# Fitting a nanobody to the fibronectin type-III domain of TRIM9

The site on the fibronectin type-III domain of human TRIM9, an E3 ubiquitin ligase, poses a problem of mixed chemistry. Hydrophobic side chains lie among acidic and basic ones, across both strands and loops. A binder has to cover the nonpolar surface without leaving charges or backbone groups buried and unpaired.

Target sequence: VPATPILQLEECCTHNNSATLSWKQPPLSTVPADGYILELDDGNGGQFREVYVGKETMCTVDGLHFNSTYNARVKAFNKTGVSPYSKTLVLQTSEV

Starting nanobody: EVQLVESGGGLVQPGGSLRLSCAASGFTDDISFMGWFRQAPGQEREFVALILIRTGLTDYSDSARGRFTISRDNAKNTVYLQMNSLKPEDTGVYFCAAVDRTSSDGAPGRFYWGQGTQVTVSS

Backbone model:
């Protein structure tokens, strides 16, 4: 099972209607991932929904409400299983 | 009892096509995602493709991208792998895999596996 990824917000690339998130495996991890699944809630404390699956370690999520709070989490998978979710990251989109 | 049943394997010439199917049954929770891994003799099982069952988002290995297409049926319990432009290096046993939606923070998920279907690409 891959190590749980570490999720970060790219603040330089987060705007009023989008957020850019990046993640990486912990240092010294030896178990490669085949891919990652990124989830985001709907900004109102609702259910998480998948917004990305793939091998990349960065994703820009568009179509967000401005000046709003979202929660994000990411997990990794490979042939041996699926990692736990990362710690939930709280992000805020900017005003206009 | 959880079961994954693959079908559609066979012998095909290089450049040919095959369509694999995987039917899931016996899950008590919703299936989170399903996918395909393959294993050539003497090799480790390798990722080919997956689909997130609720959203339909897909991902492929580099070797599959552009040639293979994963899809799901309307009932969301059967997935298909359309394999085009097959090459001899695609030869192997193709395993269906699934993870159910049973999740809690901090709990790792594990794959359920089918028995596999043989794909042989040979002239």
């Amino acid at each position: 099972v891959p190590a749980t990824p570490i999720l970060q917000l790219e603040e330089c690339c987060t705007h009023n209607n989008s957020a850019t998130l990046s993640w990486k495996q912990p240092p010294l991890s030896t178990v490669p991932a085949d891919g990652y699944i990124l989830e985001l809630d709907d900004g109102n404390g609702g259910q998480f929904r998948e917004v990305y699956v793939g091998k990349e370690t960065m994703c820009t999520v568009d179509g967000l409400h401005f000046n709003s709070t979202y929660n994000a989490r990411v997990k990794a998978f490979n042939k041996t299983g699926v990692s736990p979710y990362s710690k939930t990251l709280v992000l805020q989109t900017s005003e206009v | 009892e959880v079961q994954l049943v693959e079908s559609g394997g066979g012998l095909v010439q290089p450049g040919g096509s095959l369509r694999l199917s995987c039917a899931a049954s016996g899950f008590t929770d919703d299936i989170s995602f399903m996918g395909w891994f393959r294993q050539a003799p003497g090799q480790e099982r390798e990722f080919v493709a997956l689909i997130l069952i609720r959203t339909g988002l897909t991902d492929y290995s580099d070797s599959a991208r552009g040639r293979f297409t994963i899809s799901r049926d309307n009932a969301k319990n059967t997935v298909y792998l359309q394999m085009n432009s097959l090459k001899p290096e695609d030869t192997g046993v193709y395993f269906c895999a699934a993870v159910d939606r049973t999740s809690s923070d901090g709990a790792p998920g594990r794959f359920y596996w089918g028995q596999g279907t043989q794909v042989t690409v040979s002239s």

The structures are computed, and each outcome is a prediction about binding rather than a measurement. Residues are numbered sequentially along each chain, not by an antibody scheme. Every mutation is in the nanobody, and each candidate is built from and compared with the best design so far, the incumbent.

## p.Thr55Lys

Thr55, in CDR2, rests against target Glu50. With lysine here, predicted binding is weaker. The Glu50 contact disappears, and the new positive charge lies near target Arg49, which probably repels it.

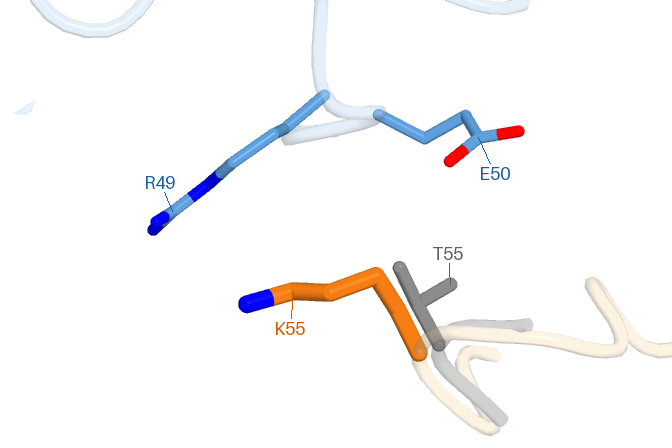
The p.Thr55Lys site, with the old side chain gray, the new one orange, and target Arg49 and Glu50 blue. The close-ups each come from a single predicted structure, whose polar contacts are dashed; some don't hold up in repeat predictions, and the text doesn't count them.

## p.Thr55His

Histidine next replaces the same threonine beside target Glu50. The candidate is predicted to bind much more weakly. No reliable binding arrangement emerges, although a ring may simply be too bulky here.

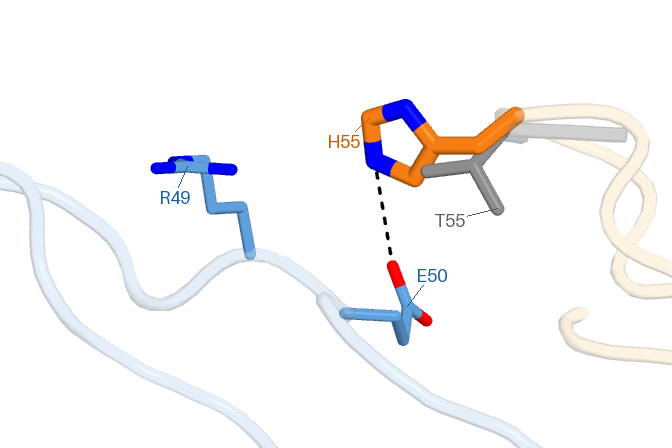
The p.Thr55His mutation beside target Arg49 and Glu50.

## p.Thr55Gln

Glutamine offers target Glu50 a longer neutral neighbor than Thr55. It comes out far behind in the prediction. Gln55 still meets Glu50, but binder Leu57 no longer does, and binder Gly109 loses its backbone hydrogen bond to target Val82. Extra length at this position may shift the whole nanobody.

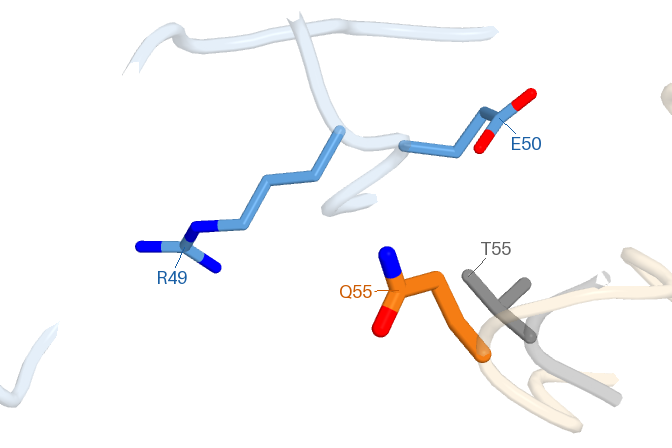
Target Arg49 and Glu50 near p.Thr55Gln.

## p.Gly106Leu

Gly106, in CDR3, only grazes target Pro84. Leucine leaves predicted binding about the same, and the incumbent stays. Binder Arg54 gains a hydrogen bond to the backbone of target Phe48, but the leucine still only skims Pro84, so it probably buries little surface.

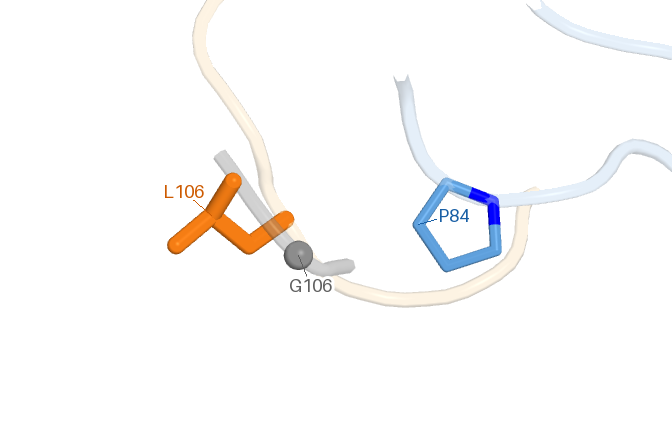
The p.Gly106Leu mutation with target Pro84.

## p.Leu52Asn + p.Thr55Phe

In CDR2, Leu52 lies against target Ile37, Glu50 and Val53, while Thr55 meets Glu50. With both replaced, predicted binding is much weaker, and the nanobody's placement is uncertain. Lost hydrophobic contact at 52 or added bulk at 55 could be responsible.

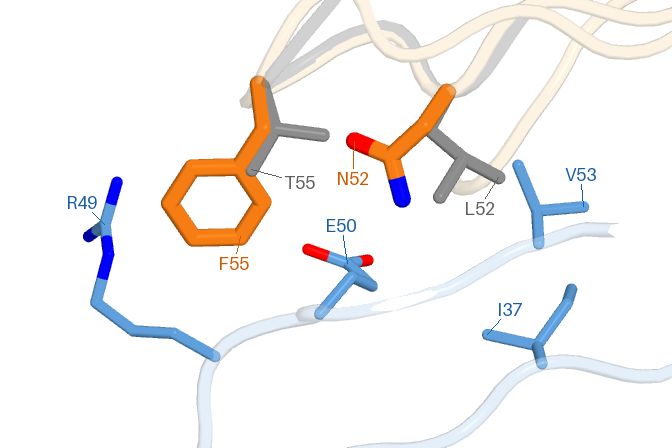
The p.Leu52Asn + p.Thr55Phe candidate laid onto the earlier design's pose, with target Ile37, Arg49, Glu50 and Val53.

## p.Arg54Trp

Arg54 of CDR2 has no consistent target partner in the incumbent. The tryptophan candidate is predicted to bind more weakly. Its ring merely brushes target Glu50, and the loss of a positive charge near that carboxylate may be the cost.

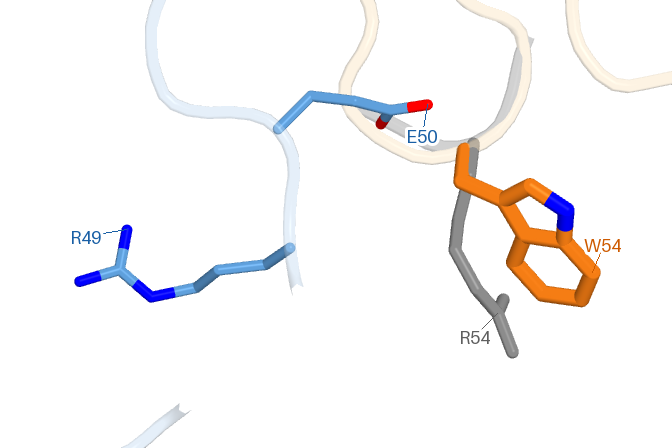
The p.Arg54Trp mutation near target Arg49 and Glu50.

## p.Gly109Gln

Gly109, in CDR3, forms a backbone-to-backbone hydrogen bond with target Val82. With glutamine, predicted binding is stronger, and this candidate becomes the incumbent. The bond persists, and binder Arg110 gains one to the backbone of target Thr80. Replacing a flexible glycine plausibly steadies the loop in a suitable shape.

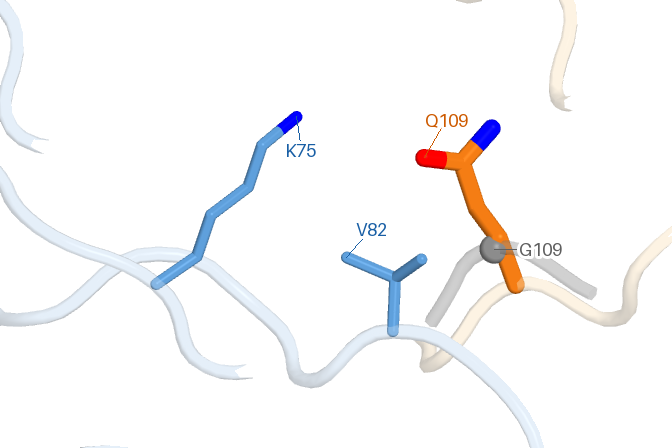
Target Lys75 and Val82 beside p.Gly109Gln.

## p.Pro108Ala

Neighboring Pro108 in CDR3 sits against target Val1 and Pro84. Alanine comes out about level in the prediction and is not kept. It preserves both contacts, while binder Asp105 gains contact with target Tyr85, so the proline ring appears dispensable.

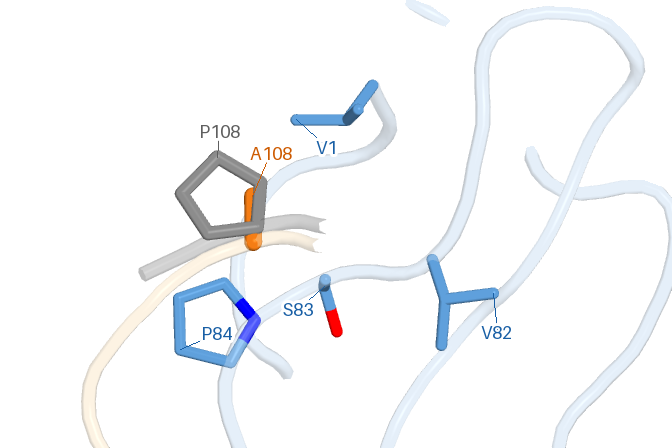
The p.Pro108Ala mutation among target Val1, Val82, Ser83 and Pro84.

## p.Leu52His + p.Asp59Asn

Leu52 covers target Ile37, Glu50 and Val53, and Asp59, also in CDR2, touches target Val53 and Gly54. The pair of mutations falls far behind in the prediction, with no dependable model of the complex. A polar ring may suit the leucine's surroundings poorly, but its effect cannot be separated from removal of the aspartate's charge.

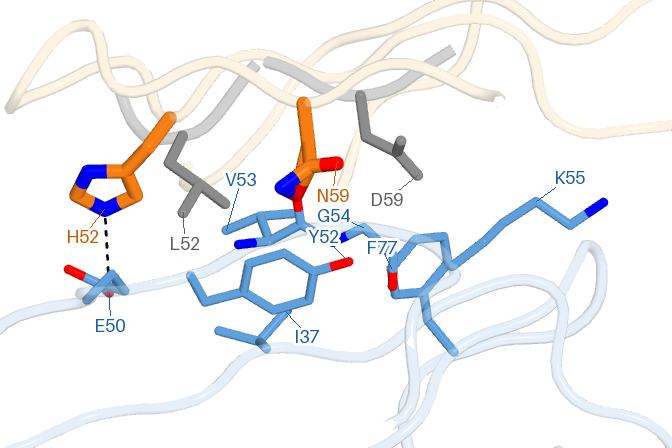
The p.Leu52His + p.Asp59Asn pair with target Ile37, Glu50, Tyr52, Val53, Gly54, Lys55 and Phe77.

## p.Leu57Ile

Leu57 of CDR2 lies along target Glu50, Val51 and Tyr52. Predicted binding is weaker with its isomer. Ile57 touches target Val51 and Val53, and binder Thr55 loses contact with Glu50. Branching closer to the backbone seems to fit this strand less well.

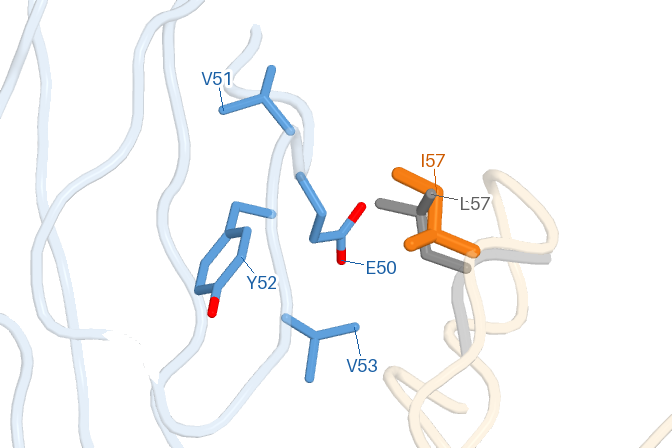
The p.Leu57Ile mutation along target Glu50, Val51, Tyr52 and Val53.

## p.Gly106Asp + p.Phe111Trp

In CDR3, Gly106 skims target Pro84, while Phe111 rests on target Lys79, Gly81 and Val82. The candidate is predicted to bind more tightly, and both mutations pass into the incumbent.

Trp111 contacts target Phe77 and donates a hydrogen bond to the backbone of target Asn78. Asp106 hardly engages Pro84, but binder Asp105 gains a salt bridge to target Arg73, plus packing and a backbone hydrogen bond with target Tyr85. In exchange, binder Glu44 stops packing against target Lys79, binder Arg101 loses a salt bridge to target Glu50, and binder Arg110 loses its bond to target Thr80. The indole's NH, which phenylalanine lacks, and a reshaped loop are both plausible contributors, but neither mutation is tested alone.

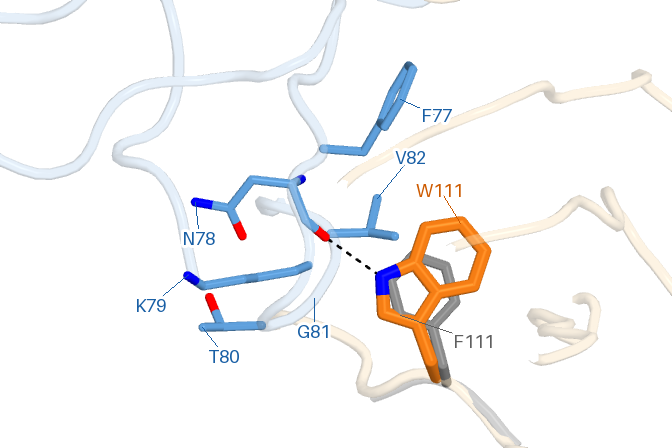
The p.Phe111Trp mutation against target residues Phe77 through Val82.

## p.Gln109Ile

Gln109 holds the CDR3 backbone bond to target Val82. Isoleucine makes predicted binding much weaker. That bond disappears, leaving glancing contact with target Lys75, Val82 and Ser83, and binder Asp105 loses its hold on target Tyr85. A β-branched residue may distort a backbone shape that both glycine and glutamine allow.

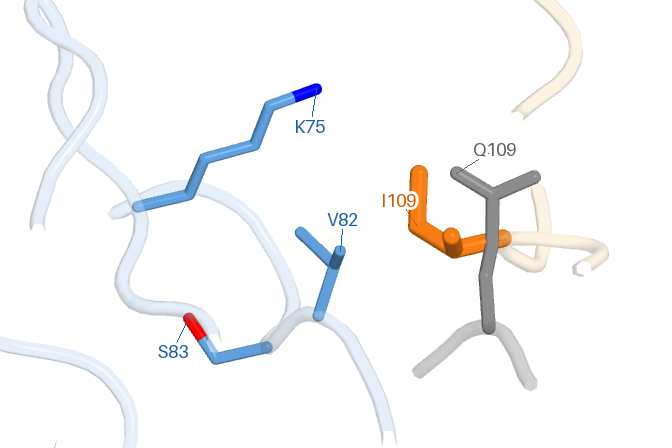
Target Lys75, Val82 and Ser83 around p.Gln109Ile.

## p.Phe33Trp + p.Thr58Val

Phe33, in CDR1, presses against target Ile37 and Val82, whereas Thr58, in CDR2, scarcely reaches target Val53. This candidate comes out far behind in the prediction and cannot be placed reliably. The larger ring may crowd the interface, though the valine could also contribute.

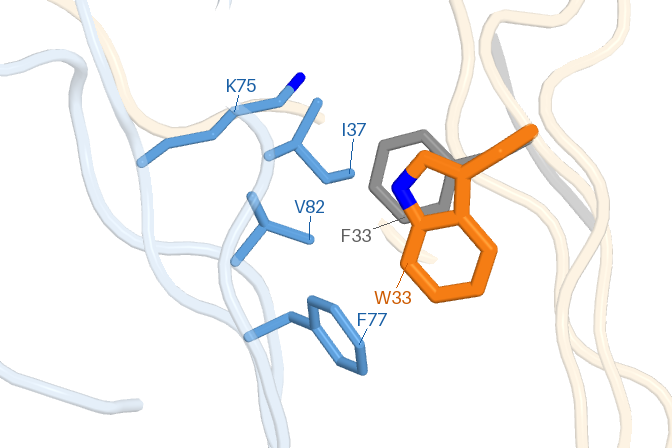
The p.Phe33Trp mutation with target Ile37, Lys75, Phe77 and Val82.

## p.Asp105Pro

Asp105 of CDR3 pairs with target Arg73 and meets target Tyr85 through packing and a backbone hydrogen bond. Predicted binding is essentially unchanged with proline, and the incumbent stands. Pro105 keeps both Tyr85 interactions without the salt bridge, suggesting that the charge pair adds little or that proline's rigidity compensates.

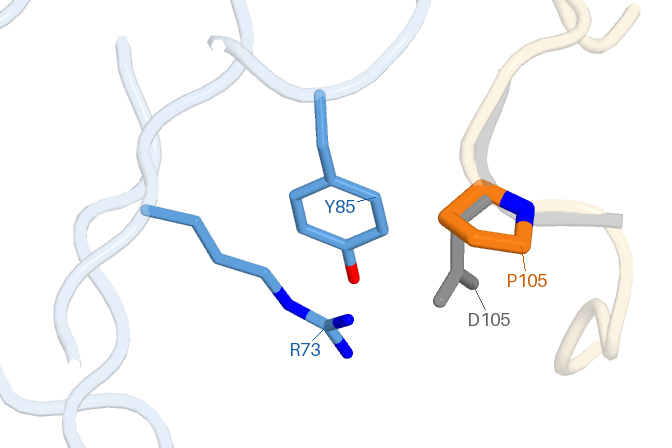
Target Arg73 and Tyr85 beside p.Asp105Pro.

## p.Leu50Tyr

Leu50, in CDR2, makes hydrophobic contact with target Phe77. With tyrosine, the nanobody is predicted to bind much more weakly. No trustworthy pose is available to explain this, but a rigid ring with a polar tip may not fit the leucine's space.

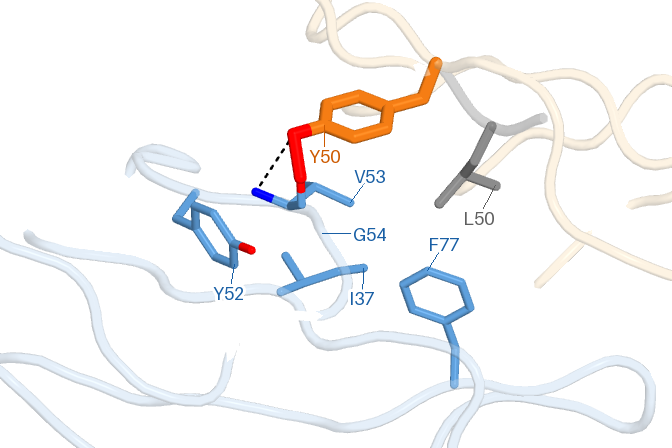
The p.Leu50Tyr mutation among target Ile37, Tyr52, Val53, Gly54 and Phe77.

## p.Leu57Met + p.Trp111Ser

Leu57 follows target Glu50, Val51 and Tyr52, while Trp111 engages target Phe77 and Asn78. Together the replacements give much weaker predicted binding. Met57 keeps the strand contacts and adds target Val53, but Ser111 only brushes target Gly81. New contacts from binder Glu44, Leu50 and Val99 to target Lys79, Val53 and Val82, respectively, do not compensate. Losing the indole is the likelier cause, though it is not isolated.

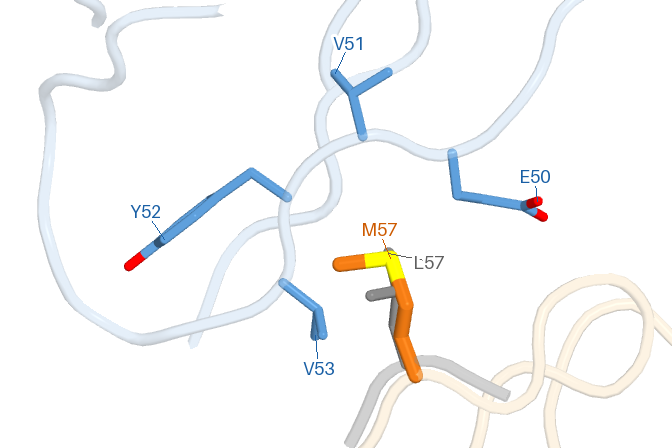
The p.Leu57Met mutation along target Glu50, Val51, Tyr52 and Val53.

## p.Phe33Ile

Isoleucine replaces the CDR1 ring that covers target Ile37 and Val82. The candidate comes out ahead in the prediction and becomes the incumbent. Ile33 touches those residues only lightly, but binder Val99 now meets Val82, and binder Thr55 hydrogen-bonds to target Glu50. Binder Trp111 gains contact with target Thr80 and loses it with target Phe77. A smaller side chain may let the surrounding loops settle closer.

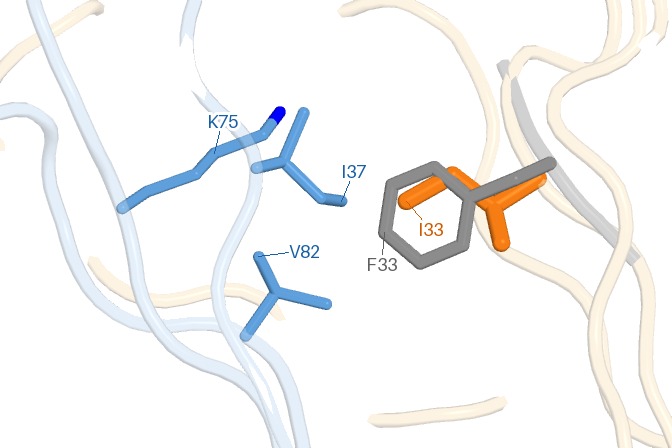
Target Ile37, Lys75 and Val82 around p.Phe33Ile.

## p.Phe33Ile + p.Gly106Asp + p.Gly109Gln + p.Phe111Trp

The best design overall carries these four mutations. Its interface is modelled with confidence, and it is predicted to bind far more tightly than the starting nanobody.

Final sequence: EVQLVESGGGLVQPGGSLRLSCAASGFTDDISIMGWFRQAPGQEREFVALILIRTGLTDYSDSARGRFTISRDNAKNTVYLQMNSLKPEDTGVYFCAAVDRTSSDDAPQRWYWGQGTQVTVSS

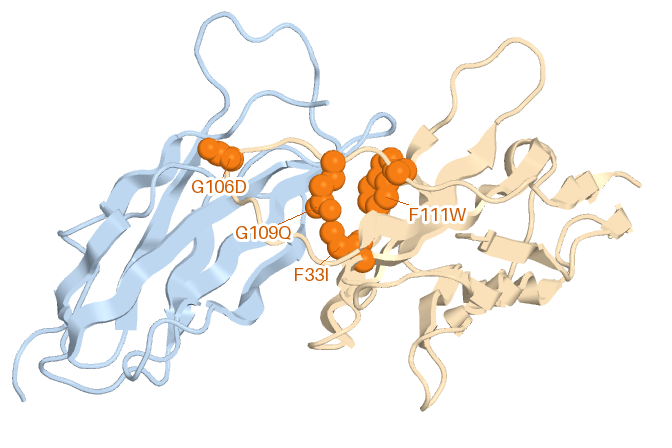
The whole complex, with the target pale blue, the nanobody pale orange and the mutated side chains as orange spheres.

Over the target's strands, the predictions favor keeping binder Leu50, Leu52 and Leu57, which cover target Phe77, Ile37 and the stretch from Glu50 to Val53. Target Glu50 takes polar partners, a salt bridge from binder Arg54 and a hydrogen bond from the compact Thr55. In the nanobody's framework, untested by mutation, Phe37 and Phe47 supply further packing, while Glu44 and Asp62 pair with target Lys79 and Lys55.

Along the target loop from Asn78 to Tyr85, the predictions favor hydrogen bonds to the backbone, made by binder positions 105, 109 and 111. Glutamine suits 109, and tryptophan appears to suit 111, although it arrives together with Asp106. Binder positions 105, 106 and 108 tolerate the replacements tried, and position 33 does better with isoleucine than phenylalanine.

In the binder, the predictions disfavor larger side chains at 55, tyrosine at 50, tryptophan at 54 and isoleucine at 57 or 109. Less certainly, because they come only in pairs, polar residues at 52, tryptophan at 33 and serine at 111 are also changes to avoid.